A binder for this archaeal Myb-like domain-containing protein faces a mixed chemical problem. The site combines aromatic and aliphatic side chains, exposed loop backbone and many charged groups, so covering its greasy parts also means accommodating polar atoms that would otherwise meet water.

Target sequence: MKWLPEEVEVLKKLYGKKPAREIAKILRRSMYSIEKKARSLGLHRQDYWTKEEIEILEQHYTYASKEELLELLPKRTWNAIQNKAKQLGLKRRTRFKNEQDFKEYLESLRKVVEF

Starting minibinder, 72 residues: MHIEVDGLEVKVEMRDGILRVQIRVPGSMNKIQMLEVMVKAADKVREQRPGLRVISAEIDQDRDTITMWFAQ

Predicted complex (target, then binder):
Amino acid sequence: MKWLPEEVEVLKKLYGKKPAREIAKILRRSMYSIEKKARSLGLHRQDYWTKEEIEILEQHYTYASKEELLELLPKRTWNAIQNKAKQLGLKRRTRFKNEQDFKEYLESLRKVVEF
Amino acid sequence: MHIEVDGLEVKVEMRDGILRVQIRVPGSMNKIQMLEVMVKAADKVREQRPGLRVISAEIDQDRDTITMWFAQ
Repeated sequence: MKWLPEEVEVLKKLYGKKPAREIAKILRRSMYSIEKKARSLGLHRQDYWTKEEIEILEQHYTYASKEELLELLPKRTWNAIQNKAKQLGLKRRTRFKNEQDFKEYLESLRKVVEF
Repeated sequence: MHIEVDGLEVKVEMRDGILRVQIRVPGSMNKIQMLEVMVKAADKVREQRPGLRVISAEIDQDRDTITMWFAQ
């Protein structure tokens, strides 16, 4: 089914901000048609996150290495991971008042993460 | 002053009596490993300048950087 220019502009604006099923309702098109057209326009799935992907971020983002996160989320760029984590309020920047502070933090993380 | 920590890139500068140590880490390093590097770095600074104490430190895992500030 041919895509009108107006429909293409709506898709470009909403892809990555809304789930494909919501865009499909707005445009009265199937989810398959939405994903197929987004692919042909070079729009990336990194703008729409599944529940499983979000759970991976919530469980791992704060403690895991960059390489581990990229392995867990192989379809995502690092920039996409960082942007989504920011939306979720997850942080990878930590400040310490003194040496005792980061030593105590290290010990607390060893109890939670390593086991 | 020169500080060696696990073969990592380390920048050291003294400004207004504060020693700033910045360490670049590989993206494979998780937060526990970065904290372990920080402990080693503090030990290395203490070996060369025993009177210096950590007055602030920061892990930035988005930039793969550790920064530590020392003063007397």

All structures and binding effects here are computed estimates that no experiment has tested.

At the start, the binder's first helix lies against target F96 and the target helix bearing F102, Y105, L106 and L109. Its third strand forms backbone hydrogen bonds with target T94 and F96, while its loops reach target residues 64 to 67 and R92. Each variant is compared with the parent sequence, meaning the best design found up to that point. Mutations always refer to the binder.

## Variant 1: R49E

The predicted effect of R49E on binding is neutral. Position 49 sits in a binder loop, where neither arginine nor glutamate keeps hold of the target, which probably explains why even a charge reversal matters so little. The parent sequence is unchanged.

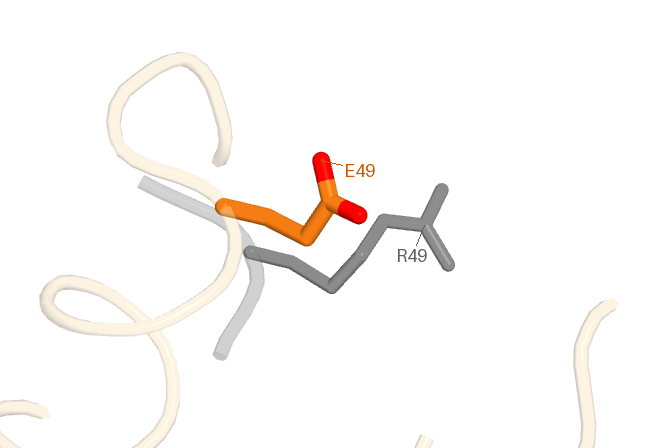
R49E has no target residue near enough to draw; close-ups show the old side chain in gray, the new one in orange and target residues in blue. In every panel, a dashed line is a polar contact in that particular model; the text counts only contacts that most of the models share.

## Variant 2: S28T+I59P

In the S28T+I59P mutant, predicted binding is diminished. The binder adopts a different pose, in which loop residue 28 loses target S65 and E67, and strand residue 59 leaves target T94 and F96 to graze Y105 and L109. Proline lacks the amide hydrogen used in strand pairing, making it a plausible cause, but neither mutation is tested alone. Both are dropped.

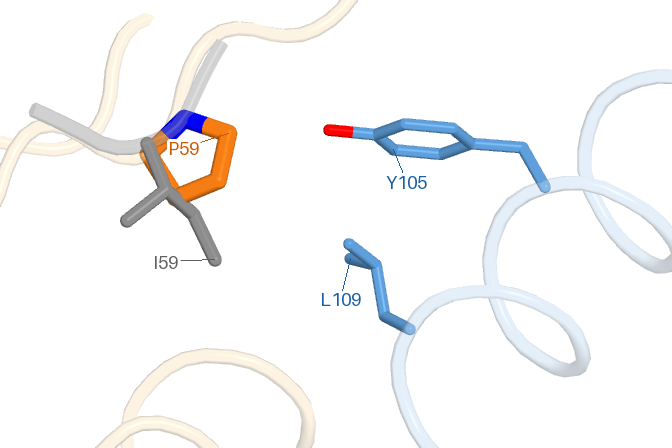
I59P near target Y105 and L109, with the old binder laid onto the new pose.

## Variant 3: D16G+K31L

Per the model, binding after D16G+K31L moves upward relative to the parent sequence. In the binder helix, K31 hydrogen-bonds to target T62, T94 and Y105. Leucine gives up those bonds, keeps the backbone bond to target Y63, and rests against R92 as well as Y105 and L109.

Removing a positive charge near target R92 may outweigh the lost bonds. Binder loop position 16 has no lasting target contact, though a contribution from glycine cannot be excluded. Both mutations are carried forward.

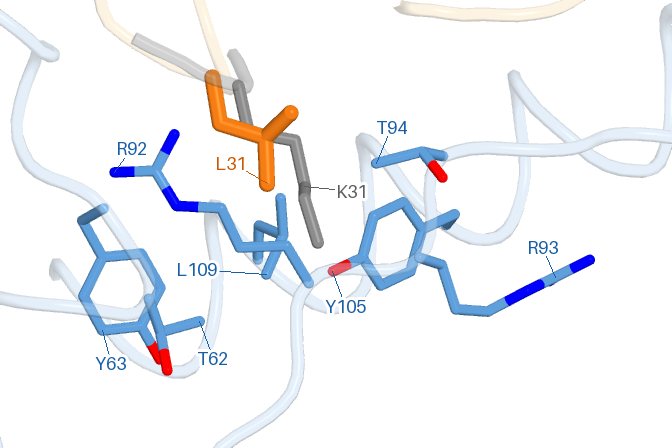
K31L among target T62, Y63, R92, T94, Y105 and L109.

## Variant 4: L31Q

Binding of the target after L31Q is predicted to improve. Glutamine retains the backbone bond to target Y63 and the contact with R92, trades Y105 and L109 for packing against Y63, and adds a hydrogen bond to R92. A neutral amide seems well suited to this partly polar corner, since it offers hydrogen bonding without lysine's charge. Q31 enters the parent sequence.

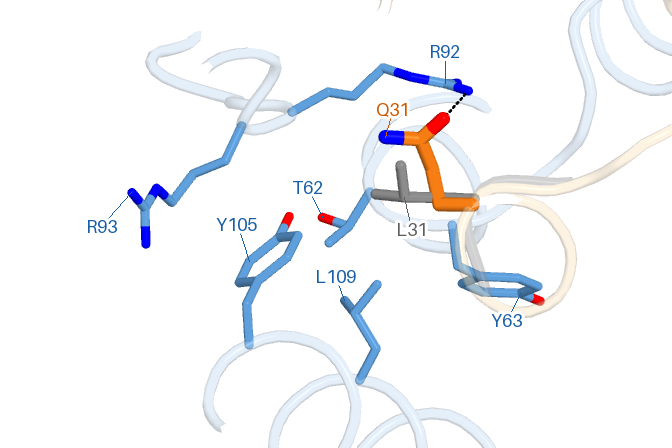
L31Q with target Y63, R92, Y105 and L109.

## Variant 5: E58L

The computed effect of E58L on binding is negative. On the binder's third strand, a salt bridge to target R95 gives way to nonpolar contact with the same arginine, and binder G27 loses its backbone bond to target E67. Either the missing charge pair or a greasy group in polar surroundings could be responsible. The parent sequence keeps E58.

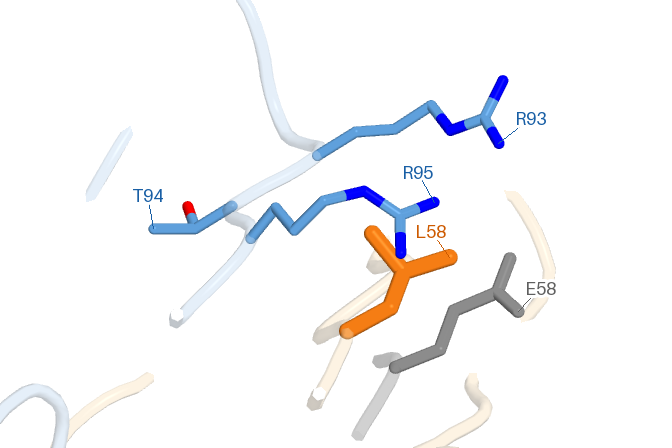
E58L beside target R93, T94 and R95.

## Variant 6: E58K

With the E58K mutant, modeled binding is preserved. Lysine lies along target R95 despite their like charges, so the salt bridge appears dispensable. Read together with the leucine result, this suggests that position 58 prefers a flexible, water-compatible side chain of either charge. The mutation is not adopted.

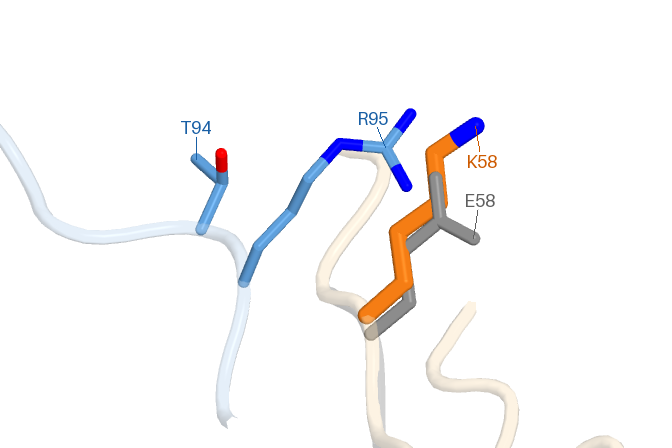
E58K next to target T94 and R95.

## Variant 7: Q61T

In the model, Q61T moves binding neither up nor down. In the parent sequence, this loop glutamine touches target W78, hydrogen-bonds to R92 and makes a backbone-mediated bond with K66. Threonine keeps the K66 and W78 contacts and hydrogen-bonds to W78 instead of R92, apparently an even exchange. Q61 stays.

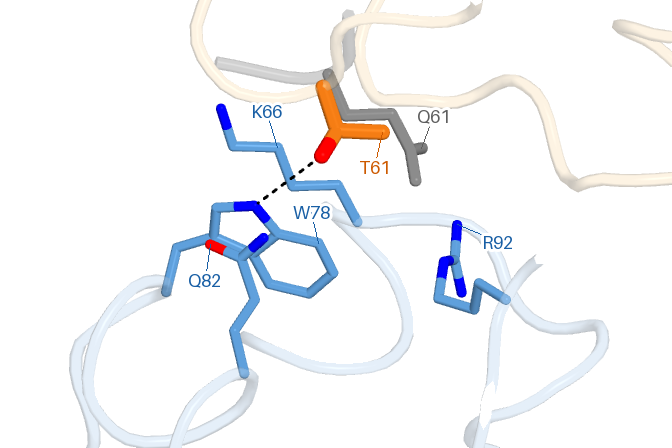
Q61T with target K66, W78, Q82 and R92.

## Variant 8: V54A

After V54A, binding of the target is expected to deteriorate. From the third strand, valine reaches target N98, E99 and F102, whereas alanine reaches only E99. Removing two methyl groups probably leaves the target's F102 ring less well covered. The parent sequence retains valine.

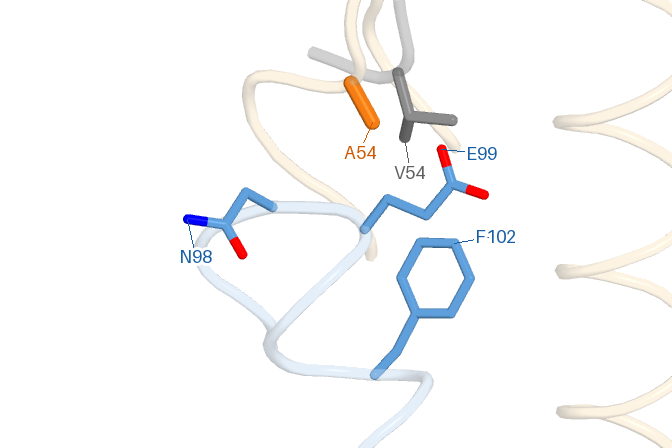
V54A facing target N98, E99 and F102.

## Variant 9: M38V+A57I

The predicted effect of M38V+A57I is strongly negative. Binder helix residue M38 spans target F96 and F102, but valine touches only F102. On the strand, isoleucine keeps alanine's contacts with both rings and its backbone bond to F96. Farther off, binder I32 loses target L106 and V113.

Shortening one side chain while enlarging another may shift how the helix sits, although their effects cannot be separated. Neither is kept.

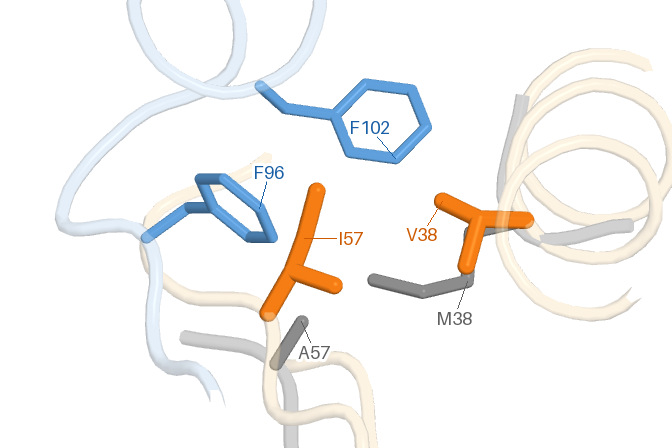
M38V+A57I around target F96 and F102.

## Variant 10: I59A

For the I59A mutant, computed binding is greatly diminished. The strand's backbone bond to target T94 survives, but side-chain packing against T94 and F96 disappears, as do the binder's bonds from G27 to target E67 and from Q61 to target K66. Strand pairing alone seems insufficient without a substantial nonpolar side chain to support it. I59 is retained.

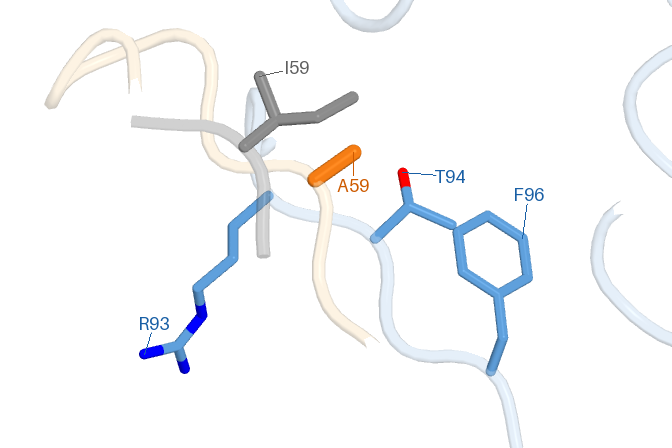
I59A beside target R93, T94 and F96.

## Variant 11: N30L+I32V

According to the model, N30L+I32V moves binding sharply downward. Binder loop residue 30 leaves target A64 and S65 for E68. In the helix, I32 contacts target L106, L109, R110 and V113, while the smaller valine only brushes the leucines.

Backbone bonds to target Y63, K66 and E67 also vanish, suggesting that this whole end of the interface loosens. Either mutation could be the cause, and both are discarded.

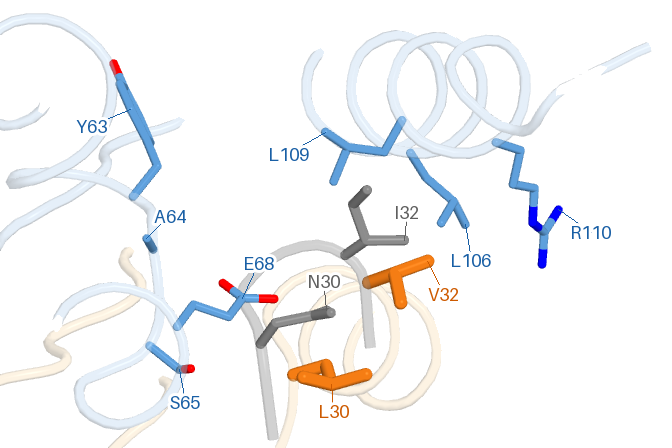
N30L+I32V with target A64, S65, E68, L106, L109 and R110.

## Variant 12: E58R+Q61E

Predicted binding of the target improves after E58R+Q61E. Binder E61 turns the hydrogen bond with target R92 into a salt bridge while keeping the K66 and W78 contacts. Binder R58 gives up the salt bridge to target R95 and places a like charge beside it.

Glutamate has glutamine's reach and adds a complementary charge, an attractive explanation given that a positive residue at 58 was neutral earlier. Still, no variant isolates either mutation, and both join the parent sequence.

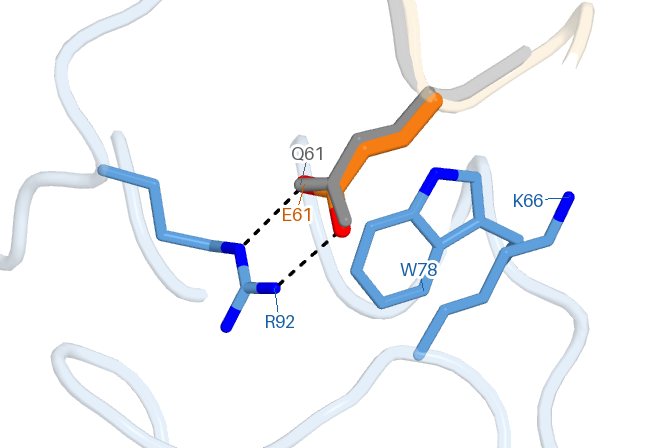
Q61E with target K66, W78 and R92.

## Variant 13: I32Q+L35F

The modeled effect of I32Q+L35F on binding is severely negative. No reliable bound arrangement emerges, so new contacts cannot be read. In the parent sequence, these helix residues together cover a largely nonpolar surface that includes target F96, Y105, L106, L109 and V113. A polar amide, a bulky ring or their combination may fit it poorly. The pair is rejected.

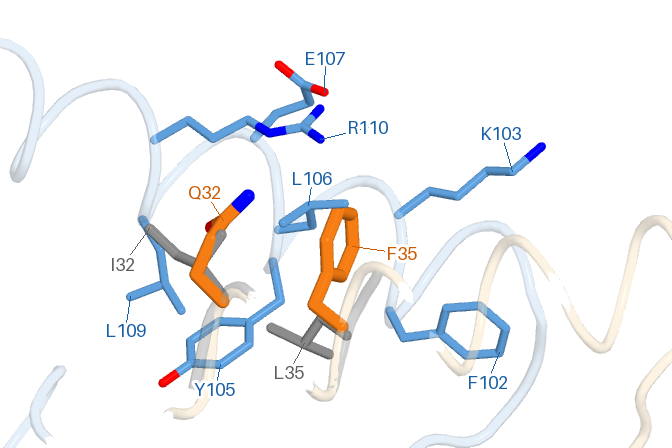
I32Q+L35F laid onto the earlier design's pose, near target F102, Y105, L106, L109 and R110.

## Variant 14: L35F+R58L

The L35F+R58L mutant shows diminished binding in the prediction. Phenylalanine keeps leucine's contacts with target F96, Y105 and L106 and adds L109, but binder I59 loses touch with target F96. Binder L58 leans on target R95, removing the like-charge pairing.

Leucine at 58 was already unfavorable alone, so the decline cannot be pinned on the new ring. The parent sequence stands.

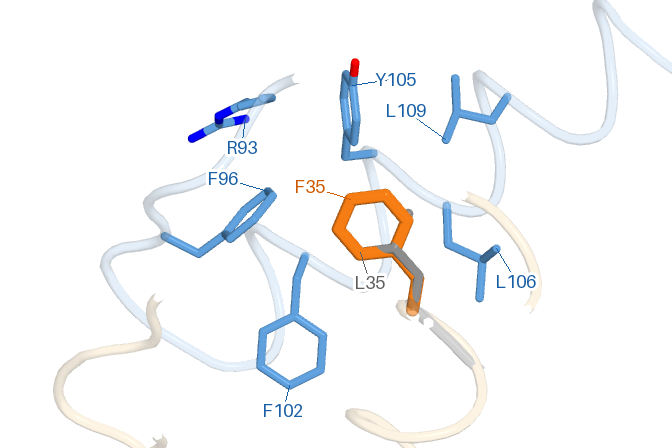
L35F among target F96, F102, Y105, L106 and L109.

## Variant 15: E61D

Per the model, binding after E61D falls far below that of the parent sequence. The variant yields no trustworthy pose, so its contacts offer no explanation. Aspartate is one methylene shorter and may be unable to pair with target R92 while lying against W78. Length alone is unlikely to be the reason, because short, neutral threonine was tolerated earlier; a misplaced charge fits better. E61 remains.

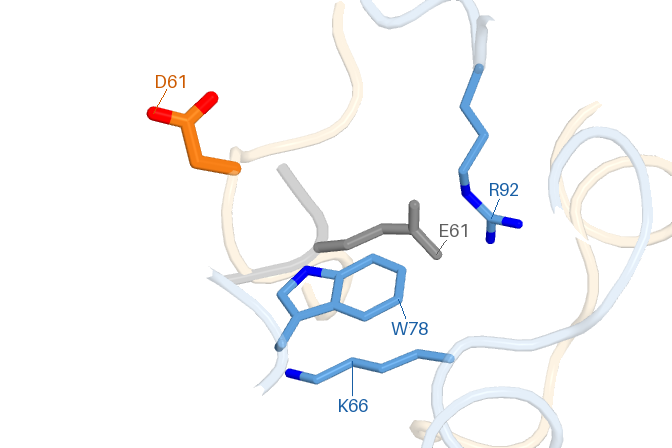
E61D laid onto the earlier design's pose, with target K66, W78 and R92.

## Variant 16: L35D+M38L

After L35D+M38L, predicted binding of the target deteriorates greatly. In the binder helix, L38 still touches target F96 and F102, while D35 loses F96 and remains against Y105 and L106. The cost of stripping water from a carboxylate on this nonpolar surface is a likely factor, though M38L may also contribute. Neither mutation is carried forward.

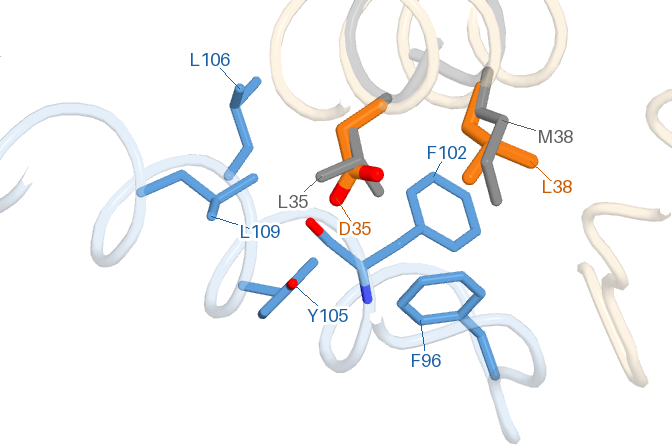
L35D+M38L against target F96, F102, Y105 and L106.

## Variant 17: Q31D

The computed effect of Q31D on binding is strongly negative. Aspartate gains a salt bridge to target R92 but loses both the backbone bond and the packing with Y63. Binder E61 also loses its bond to target K66, and binder I59 its contact with target F96. The new charge pair apparently cannot repay this wider disruption, and Q31 is kept.

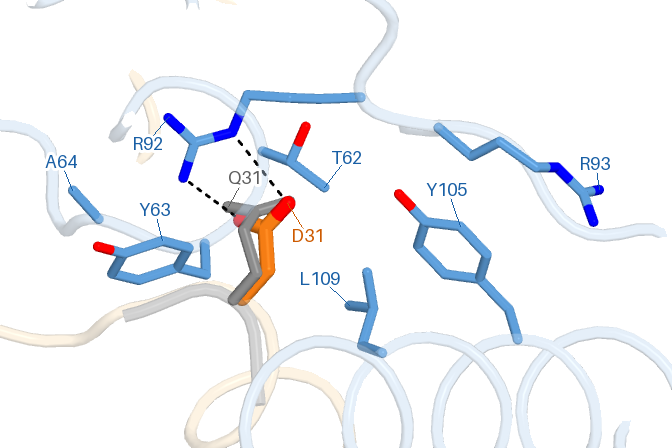
Q31D with target T62, Y63, R92 and Y105.

## What this target asks of a binder

The best design overall is variant 12, which carries D16G+K31Q+E58R+Q61E relative to the start. It is predicted to bind far better than the starting design, and its interface is modeled with confidence.

Final sequence: MHIEVDGLEVKVEMRGGILRVQIRVPGSMNQIQMLEVMVKAADKVREQRPGLRVISARIDEDRDTITMWFAQ

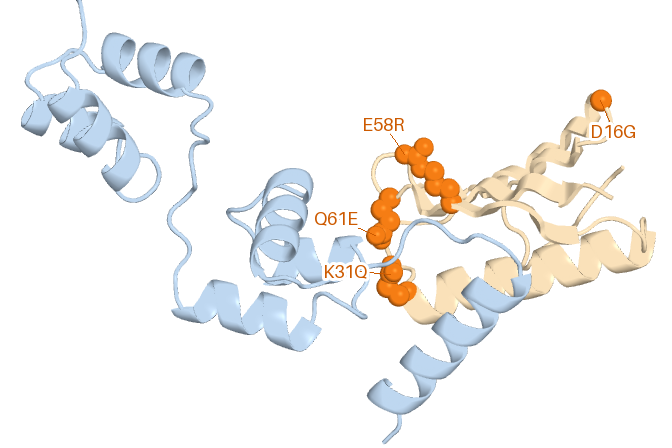
The final complex, with the target in pale blue, the binder in pale orange and side chains that differ from the start as orange spheres.

The predictions favor a closely fitted nonpolar center. Binder I32, L35 and M38 on the helix, with V54, A57 and I59 on the strand, cover the target surface formed by F96, F102, Y105, L106, L109 and V113. The case for branched aliphatic side chains is clearest at 54 and 59, where single mutations test it; the other positions change only in pairs. Backbone hydrogen bonds flank this center, joining binder G27 and Q31 to target K66, E67 and Y63, and binder A57 and I59 to target F96 and T94.

Around target R92, the predictions favor neutral glutamine at binder position 31 and glutamate at 61, the latter tested together with arginine at 58. Position 58 appears to accept either charge but fares worse with leucine. The models argue against trimming the nonpolar side chains, putting polar groups at 32 or 35, placing proline in the pairing strand, and using aspartate at 31 or 61, however inviting the target's nearby arginine looks.